The target is a sensory transduction regulator from Corynebacterium.

Target sequence: MSTNPTPVTFDRVEAVMATREITLVRDEAREIAQANLNGYTVIFAILGSVLVVRADAATDIPSDDANATLYLAANQVNSTSFGARAVIVNKAENLIVRTERELPIAAGLNDEQLSHTLQSAVDAVLAAQDGLVAVVEQLDQLMEGND

Starting binder sequence: SYSKLDEKLIDELMEKQGFDYQGRIQLKKLFKSNKINVKTAMKIIALLGGNFSEEEAEKIAEEFYKKN

A model of the two together, with the target as the first chain:
């Protein structure tokens, strides 16, 4: 295990995730690595000096649906979450719930730093997805009692 | 049609809860589209904010309606 910061690469990201028994699959055309974790697509992208960890959840809600509940839930997650940003992506046929964390990597990370950083980022984007689902369920319950 | 007085109450409650701009827009969309009534809006505001409970929201609303 190296104590000196070195450049963050896909090979190093894959190796760290493998120590957690998570096998990443490279998508060379998109320049990402990904896995399905807890039913979410988790994507790792290296964009120059930034590593992006992102979880996407597809919905059955058409993108032209004025679904204020989903946007309100995303806003609530952003107001209460410290580790990931939630956004509703409306560029596809259906709405996508996206949670993500951006990690500065310009100075490099040593192996211990990379391991902790990746674990924290994955946990945060997944927790934010679960948190958003919980808020939607609470809002739906209140709206069902609307009289 | 919805009441302008009820809308003012909802605005005041969201302000007191510290709702940001996006939260206020989305909740008002639900209210103005008649998907929720004022009572449901108050419950949602109490649920999503951290400064007061549903009981406190009801007390704020009672005082608001007495003054207006």
């Amino acid at each position: 295990m190296s104590t000196n910061p070195t450049p963050v690469t896909f090979d190093r990201v894959e190796a760290v995730m493998a120590t957690r028994e998570i096998t990443l699959v490279r998508d060379e055309a998109r320049e990402i690595a990904q896995a399905n974790l807890n039913g979410y697509t988790v994507i790792f992208a290296i964009l120059g000096s930034v590593l992006v960890v992102r979880a996407d959840a597809a919905t059955d809600i058409p993108s032209d649906d004025a679904n204020a509940t989903l946007y309100l839930a995303a806003n609530q997650v952003n107001s209460t979450s410290f580790g990931a940003r939630a956004v509703i992506v409306n560029k596809a046929e259906n709405l996508i719930v996206r949670t993500e964390r951006e990690l500065p990597i310009a100075a490099g990370l040593n192996d211990e730093q990379l391991s902790h950083t990746l674990q924290s980022a994955v946990d945060a984007v997944l927790a934010a997805q679960d948190g958003l689902v919980a808020v939607v369920e609470q809002l739906d319950q209140l709206m069902e009692g609307n009289d | 049609s919805y009441s302008k007085l009820d809308e003012k109450l909802i605005d005041e409650l969201m302000e007191k809860q510290g709702f940001d701009y996006q939260g206020r827009i989305q909740l008002k969309k639900l209210f103005k589209s008649n998907k929720i009534n004022v009572k449901t809006a108050m419950k949602i505001i109490a649920l999503l904010g951290g400064n007061f409970s549903e009981e406190e929201a009801e007390k704020i609303a009672e005082e608001f309606y007495k003054k207006n």

All structures and effects on binding described here are computed predictions, not measurements.

In the starting binder, our first reference, Leu30 rests on target Ala68, Ile36 on target Met143, and Ile44 on target Leu139 and Leu142. Does a variant with Leu30 to Phe, Ile36 to Tyr and Ile44 to Val hold on as well? No, it is predicted to hold on far less well. No reliable pose emerges, and the three substitutions cannot be judged separately.

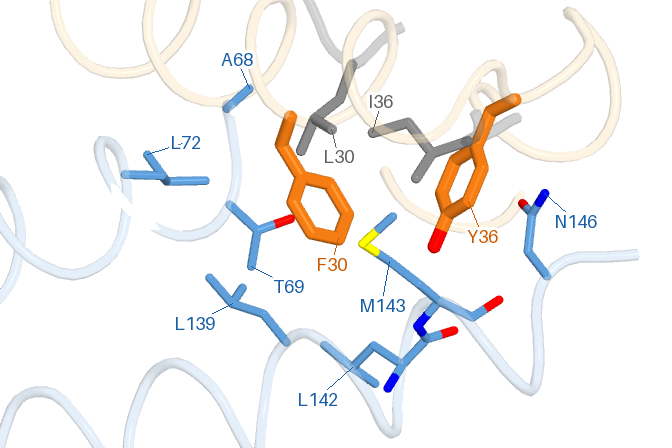
Leu30 to Phe and Ile36 to Tyr, overlaid on the reference pose near target Ala68 and Met143, with old side chains gray, new ones orange and target residues blue. The close-ups each come from a single predicted structure, whose polar contacts are dashed; the text follows the consensus of the predictions, so the two can differ.

Binder Ile36 touches target Met143, Thr40 hydrogen-bonds to target Asn146, and Leu48 meets target Leu72, Gln76 and Leu139. How would you rate Ile36 to Trp, Thr40 to Asn and Leu48 to Trp for affinity? Strongly negative, the prediction says, with no dependable placement. Two bulky indole rings may be more than these sites can accommodate.

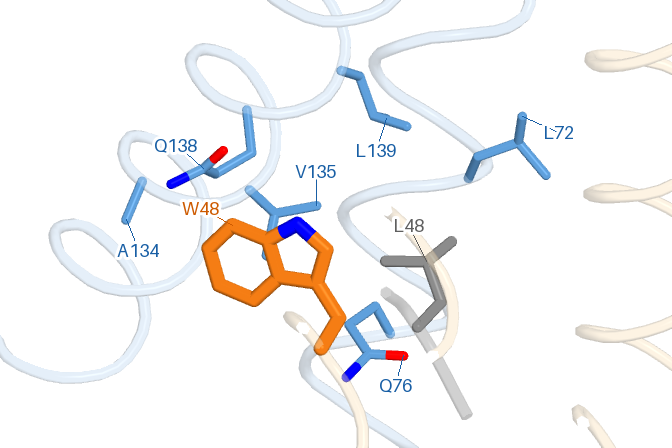
Leu48 to Trp near target Leu72, Gln76 and Leu139.

Binder Gly23 grazes target Leu72 and Asn75, Gln26 lies against target Tyr71 and Leu72, and the Lys35 backbone bonds to target Asn146. Do Gly23 to Ala, Gln26 to Ala and Lys35 to Arg weaken or strengthen the grip? They are predicted to weaken it. Ala23 reaches target Asn75 and Arg35 keeps the backbone bond, but Ala26 touches target Ala68 and Tyr71 while leaving Leu72. The shorter side chain may cover this patch too thinly.

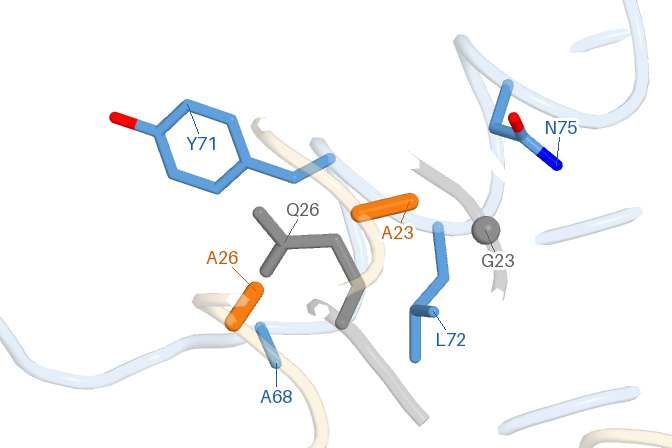
Gln26 to Ala and Gly23 to Ala near target Tyr71, Leu72 and Asn75.

Binder Gln26 contacts target Tyr71 and Leu72, Leu27 only brushes that leucine, and Leu47 meets target Gln138 and Leu142. Do Gln26 to Leu, Leu27 to Ile and Leu47 to Tyr bring a gain in affinity? Yes, predicted affinity improves, and this variant becomes the reference. Leu26 keeps the same partners, Ile27 settles against target Leu72, and Tyr47 adds target Leu139. Fuller hydrophobic coverage probably helps, though no single substitution can take the credit.

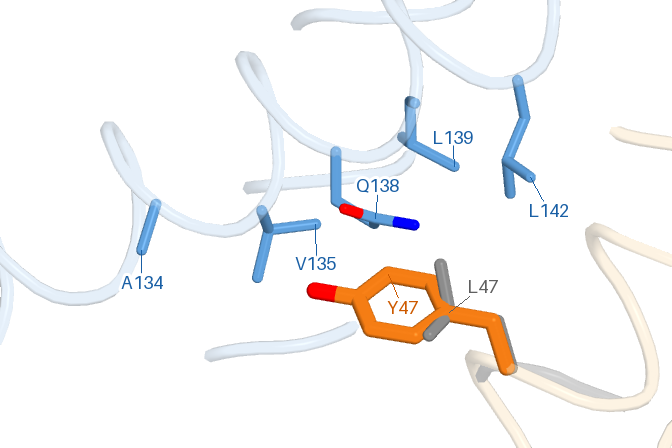
Leu47 to Tyr near target Gln138, Leu139 and Leu142.

Binder Asp20 hydrogen-bonds to target Asn75 and Ser79, Ile36 touches target Met143, and Ile44 covers target Leu139 and Leu142. Are Asp20 to Asn, Ile36 to Met and Ile44 to Ala neutral together? No, they are computed to be highly detrimental. Met36 retains its partner, but Asn20 loses the hydrogen bonds, Ala44 hardly reaches the target, and binder Tyr47 slips off both target leucines. Both polar and hydrophobic losses may contribute.

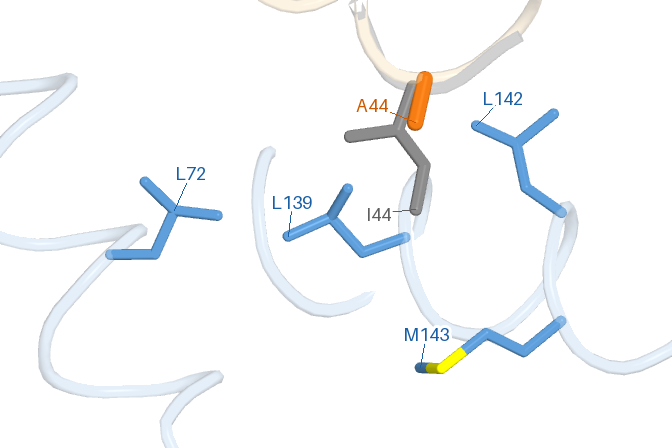
Ile44 to Ala near target Leu139 and Leu142.

Binder Leu26 sits on target Tyr71 and Leu72, Ile44 on target Leu139 and Leu142, and Leu48 on target Leu72, Gln76 and Leu139. Would a variant with Leu26 to Pro, Ile44 to Val and Leu48 to Phe bind better or worse? Much worse, by prediction, and its position is uncertain. Proline lacks the backbone NH that a helix uses, so it may distort the binder's second helix.

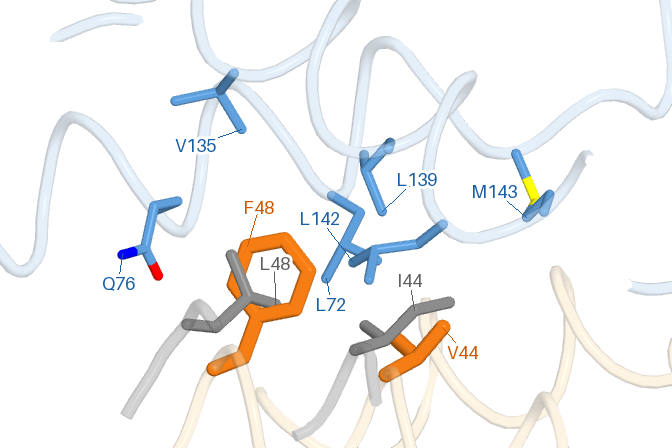
Leu48 to Phe and Ile44 to Val near target Leu72, Leu139 and Leu142.

Binder Leu30 contacts target Ala68, Lys43 target Leu142, and Leu48 target Leu72, Gln76 and Leu139. Does the binder hold on as well with Leu30 to Gln, Lys43 to Phe and Leu48 to Ile? No, the modelled hold is far weaker, and the pose changes. Gln30 bonds to the backbone of target Ile46 and Gly48, Phe43 meets target Arg30, and Ile48 meets target Ile32, Ala45 and Leu47. The move suggests a poorer fit at the original site.

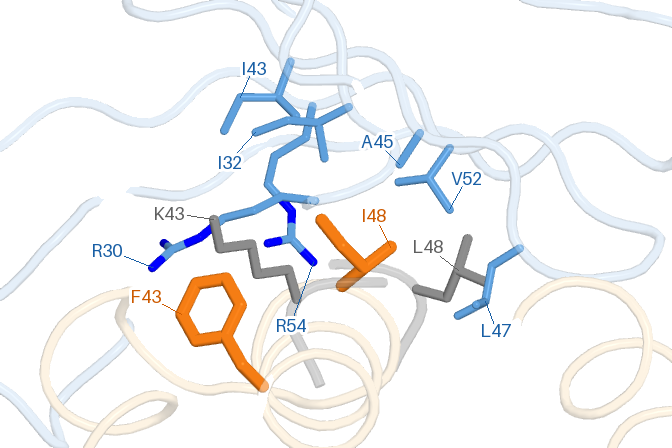
Leu48 to Ile and Lys43 to Phe near target Arg30, Ile32, Ala45 and Leu47, with the reference superimposed.

Binder Leu26 covers target Tyr71 and Leu72, while Asn37 and Thr40 both hydrogen-bond to target Asn146. Are Leu26 to Val, Asn37 to Ser and Thr40 to Lys positive, negative or null for affinity? Sharply negative in the prediction, which finds no convincing pose. Valine and serine may fall short of the old partners, and a long, charged lysine may crowd the site.

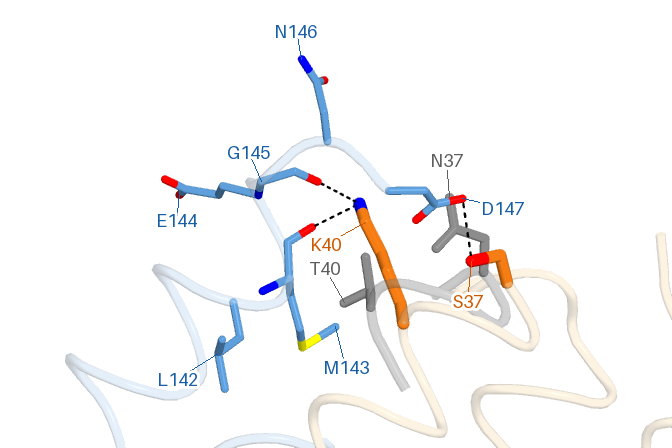
Thr40 to Lys and Asn37 to Ser near target Met143 and Asn146.

Binder Asp20 bonds to target Asn75 and Ser79, while Leu26 and Leu48 both touch target Leu72 and its neighbours. What do Asp20 to Pro, Leu26 to Ile and Leu48 to Val do to the grip? They are expected to weaken it greatly, leaving the pose unresolved. Proline cannot make the aspartate's bonds, and side chains that branch close to the backbone may fit less well than leucine.

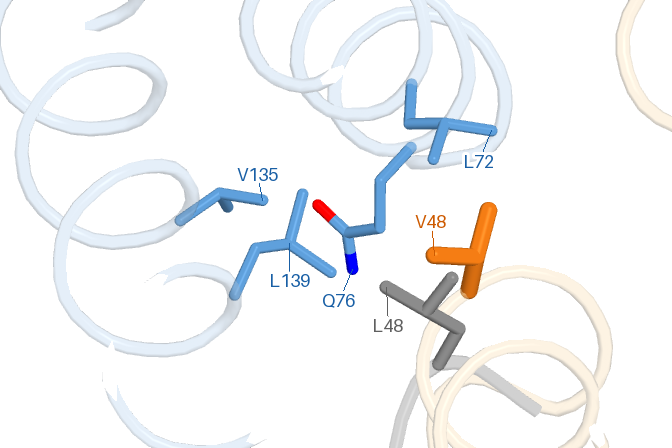
Leu48 to Val near target Leu72, Gln76 and Leu139.

Binder Gln22 leans on target Asn75, Asn37 bonds to target Asn146, and Lys43 lies along target Leu142. Do Gln22 to Asn, Asn37 to Tyr and Lys43 to Tyr raise affinity? No, predicted affinity falls steeply. With no trustworthy pose, contacts cannot explain the result, though a tyrosine ring would hardly reproduce the bonding geometry of Asn37.

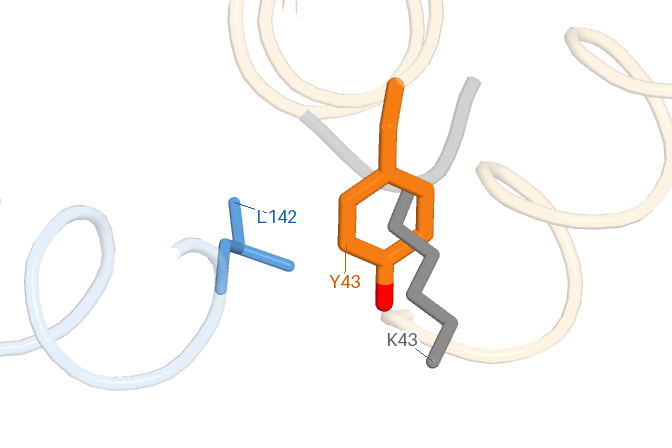
Lys43 to Tyr beside target Leu142.

Binder Lys29 skims target Ala66, Leu30 touches target Ala68, and Ile44 meets target Leu139 and Leu142. Is the combination of Lys29 to Pro, Leu30 to Ala and Ile44 to Gln neutral? No, it is predicted to be very damaging, and no credible complex forms. Plausible causes are a proline within a helix, lost bulk at position 30, and a polar amide facing leucines.

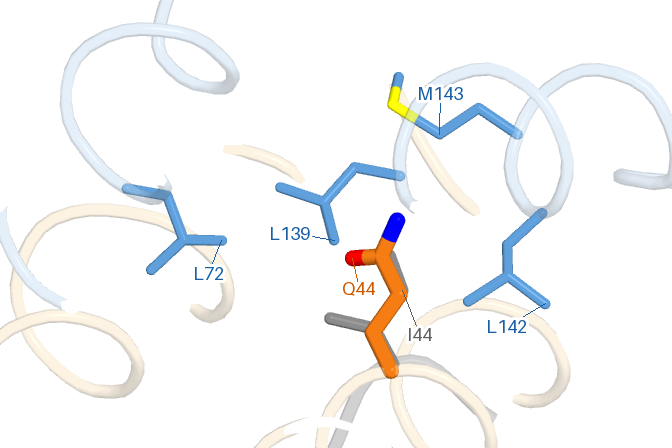
Ile44 to Gln, overlaid on the reference pose near target Leu139 and Leu142.

Binder Ile27 contacts target Leu72, Asn37 bonds to target Asn146, and Ile44 rests on target Leu139 and Leu142. How does a variant with Ile27 to Thr, Asn37 to Asp and Ile44 to Arg compare with the reference? Its computed binding is far weaker, without a settled pose. Putting a hydroxyl and a charge against hydrophobic residues probably costs hydration with little in return.

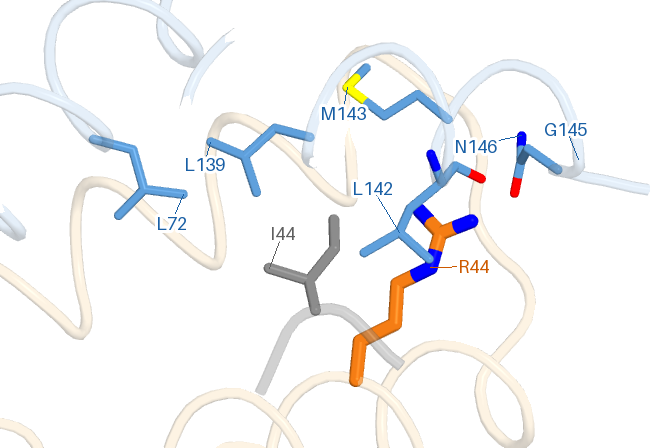
Ile44 to Arg, overlaid on the reference pose near target Leu139, Leu142 and Met143.

Binder Leu30 rests on target Ala68. With only Leu30 to Phe, does the binder hold on as well as before? Yes, it is predicted to hold on even better, and this becomes the reference. The ring keeps target Ala68 and adds Thr69, Leu72, Leu139 and Met143. Bridging two target helices apparently outweighs losses elsewhere, including the bond from binder Asp20 to target Asn75. The first variant also carried Phe30, so its setback probably involves the accompanying substitutions.

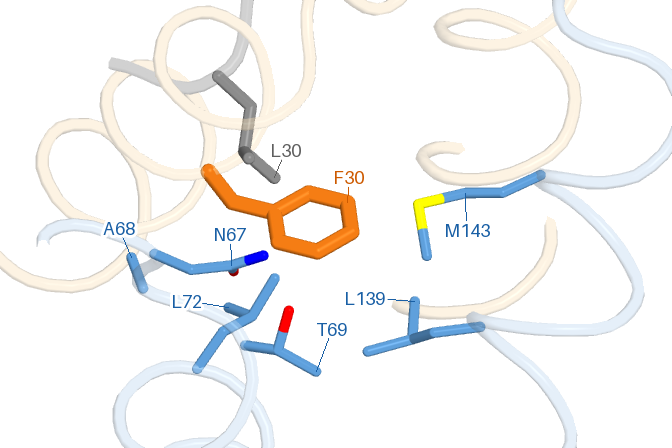
Leu30 to Phe near target Ala68, Thr69, Leu72, Leu139 and Met143.

Binder Phe30 now spans target Ala68, Thr69, Leu72, Leu139 and Met143. How does Phe30 to Met rate for affinity? Negative, according to the prediction, so phenylalanine stays. Met30 keeps only target Ala68 and Met143. A slender, flexible chain seems to fill this space less well than a broad ring.

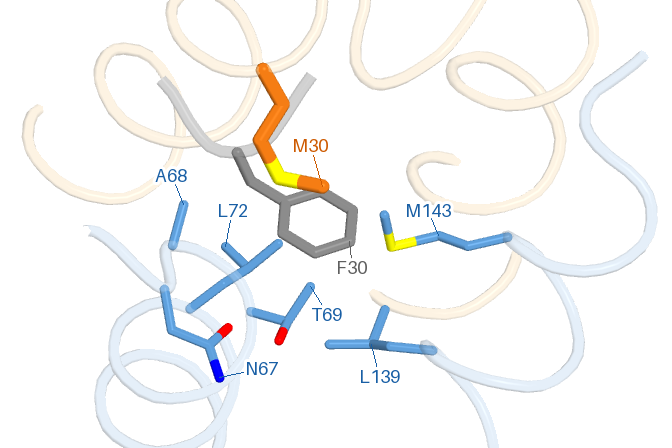
Phe30 to Met near target Ala68, Leu72 and Met143.

Binder Ser33 bonds to the backbone of target Ala68, Ile36 touches target Met143, and Thr40 bonds to target Asn146. Do Ser33 to Phe, Ile36 to Thr and Thr40 to Val loosen or tighten the grip? They are predicted to tighten it, giving a new reference. Phe33 lies on target Ala66 and Asn67, Thr36 keeps target Met143, and Val40 meets target Met143, Gly145 and Asn146. Added packing seems to repay the lost hydrogen bonds, though the individual contributions are unknown.

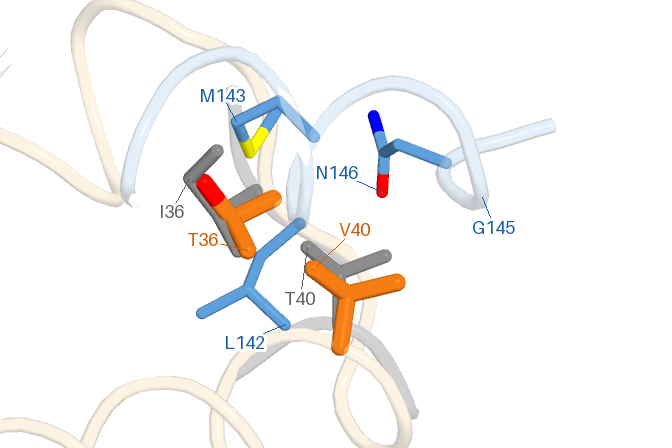
Thr40 to Val and Ile36 to Thr near target Met143, Gly145 and Asn146.

Binder Leu26 lies across target Tyr71, Leu72 and Asn75. Is Leu26 to Ala a gain-of-affinity substitution? No, it greatly reduces predicted affinity, and the binder can no longer be placed reliably. Made alone, it shows that this side chain matters, probably because a methyl group cannot cover the same surface.

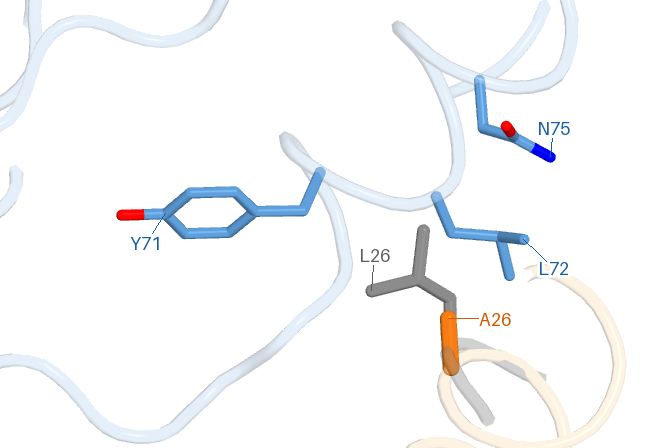
Leu26 to Ala, overlaid on the reference pose near target Tyr71, Leu72 and Asn75.

Binder Leu26 meets target Tyr71, Leu72 and Asn75, Val40 target Met143, Gly145 and Asn146, and Ile44 target Leu139, Leu142 and Met143. Are Leu26 to Pro, Val40 to Gly and Ile44 to Thr neutral for binding? No, they are computed to be severely detrimental, with no clear pose. All three remove hydrophobic surface, and proline and glycine may also unsettle their helices.

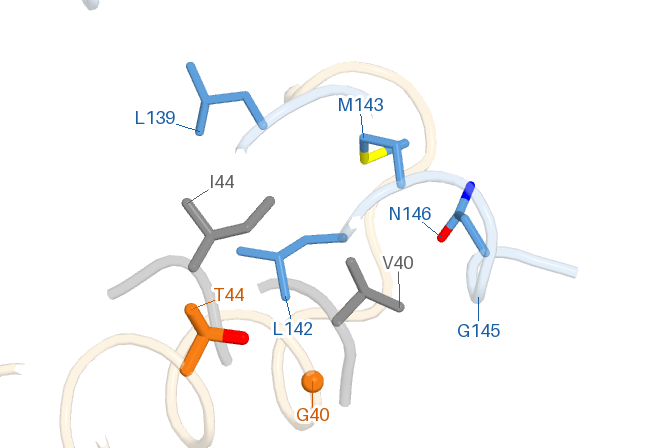
Ile44 to Thr and Val40 to Gly, overlaid on the reference pose near target Leu142, Met143 and Asn146.

Binder Asn34 and Val40 both touch target Met143, and Leu48 contacts target Leu72 and Gln76. Would a variant with Asn34 to Tyr, Val40 to Thr and Leu48 to Ala bind better or worse than the reference? Much worse, in the prediction. Tyr34 keeps its partner, while Thr40 regains the bond to target Asn146 but leaves Met143. Ala48 retains target Leu72 and makes backbone bonds, yet no longer packs against target Gln76, and binder Leu26 loses target Leu72 and Asn75. Thinner packing is the likely cost.

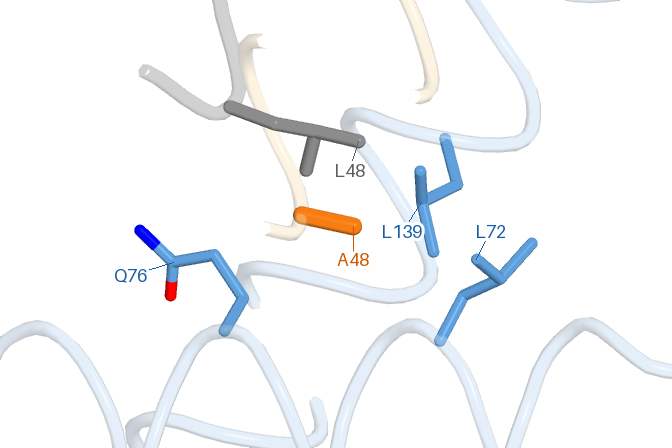
Leu48 to Ala near target Leu72, Gln76 and Leu139.

The best design carries Gln26 to Leu, Leu27 to Ile, Leu30 to Phe, Ser33 to Phe, Ile36 to Thr, Thr40 to Val and Leu47 to Tyr. It is predicted to bind far better than the starting binder, with a confidently modelled interface.

Final sequence: SYSKLDEKLIDELMEKQGFDYQGRILIKKFFKFNKTNVKVAMKIIAYLGGNFSEEEAEKIAEEFYKKN

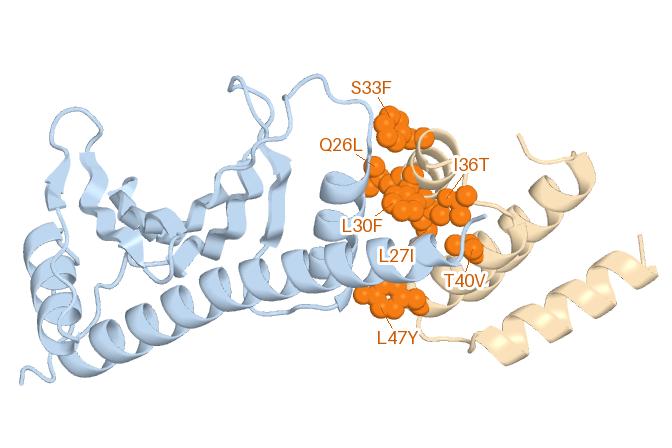
The final complex, with the target pale blue, the binder pale orange and side chains that differ from the start as orange spheres.

The predictions favor hydrophobic coverage of target Tyr71, Leu72, Leu139, Leu142 and Met143. Single substitutions give the clearest guidance: binder position 30 prefers phenylalanine to leucine or methionine, and position 26 prefers leucine to alanine. Binder Ile44 and Leu48 look worth keeping, since every variant replacing either fares much worse, although always alongside other substitutions.

Around this core, the predictions favor Ile27, Phe33, Thr36, Val40 and Tyr47 in the binder, each supported only as part of a group. Binder Asn37 and the backbone of Lys35 supply hydrogen bonds to target Asn146. The changes to avoid appear to be prolines in the helices, shrunken core side chains, and polar or charged groups facing the target's leucines.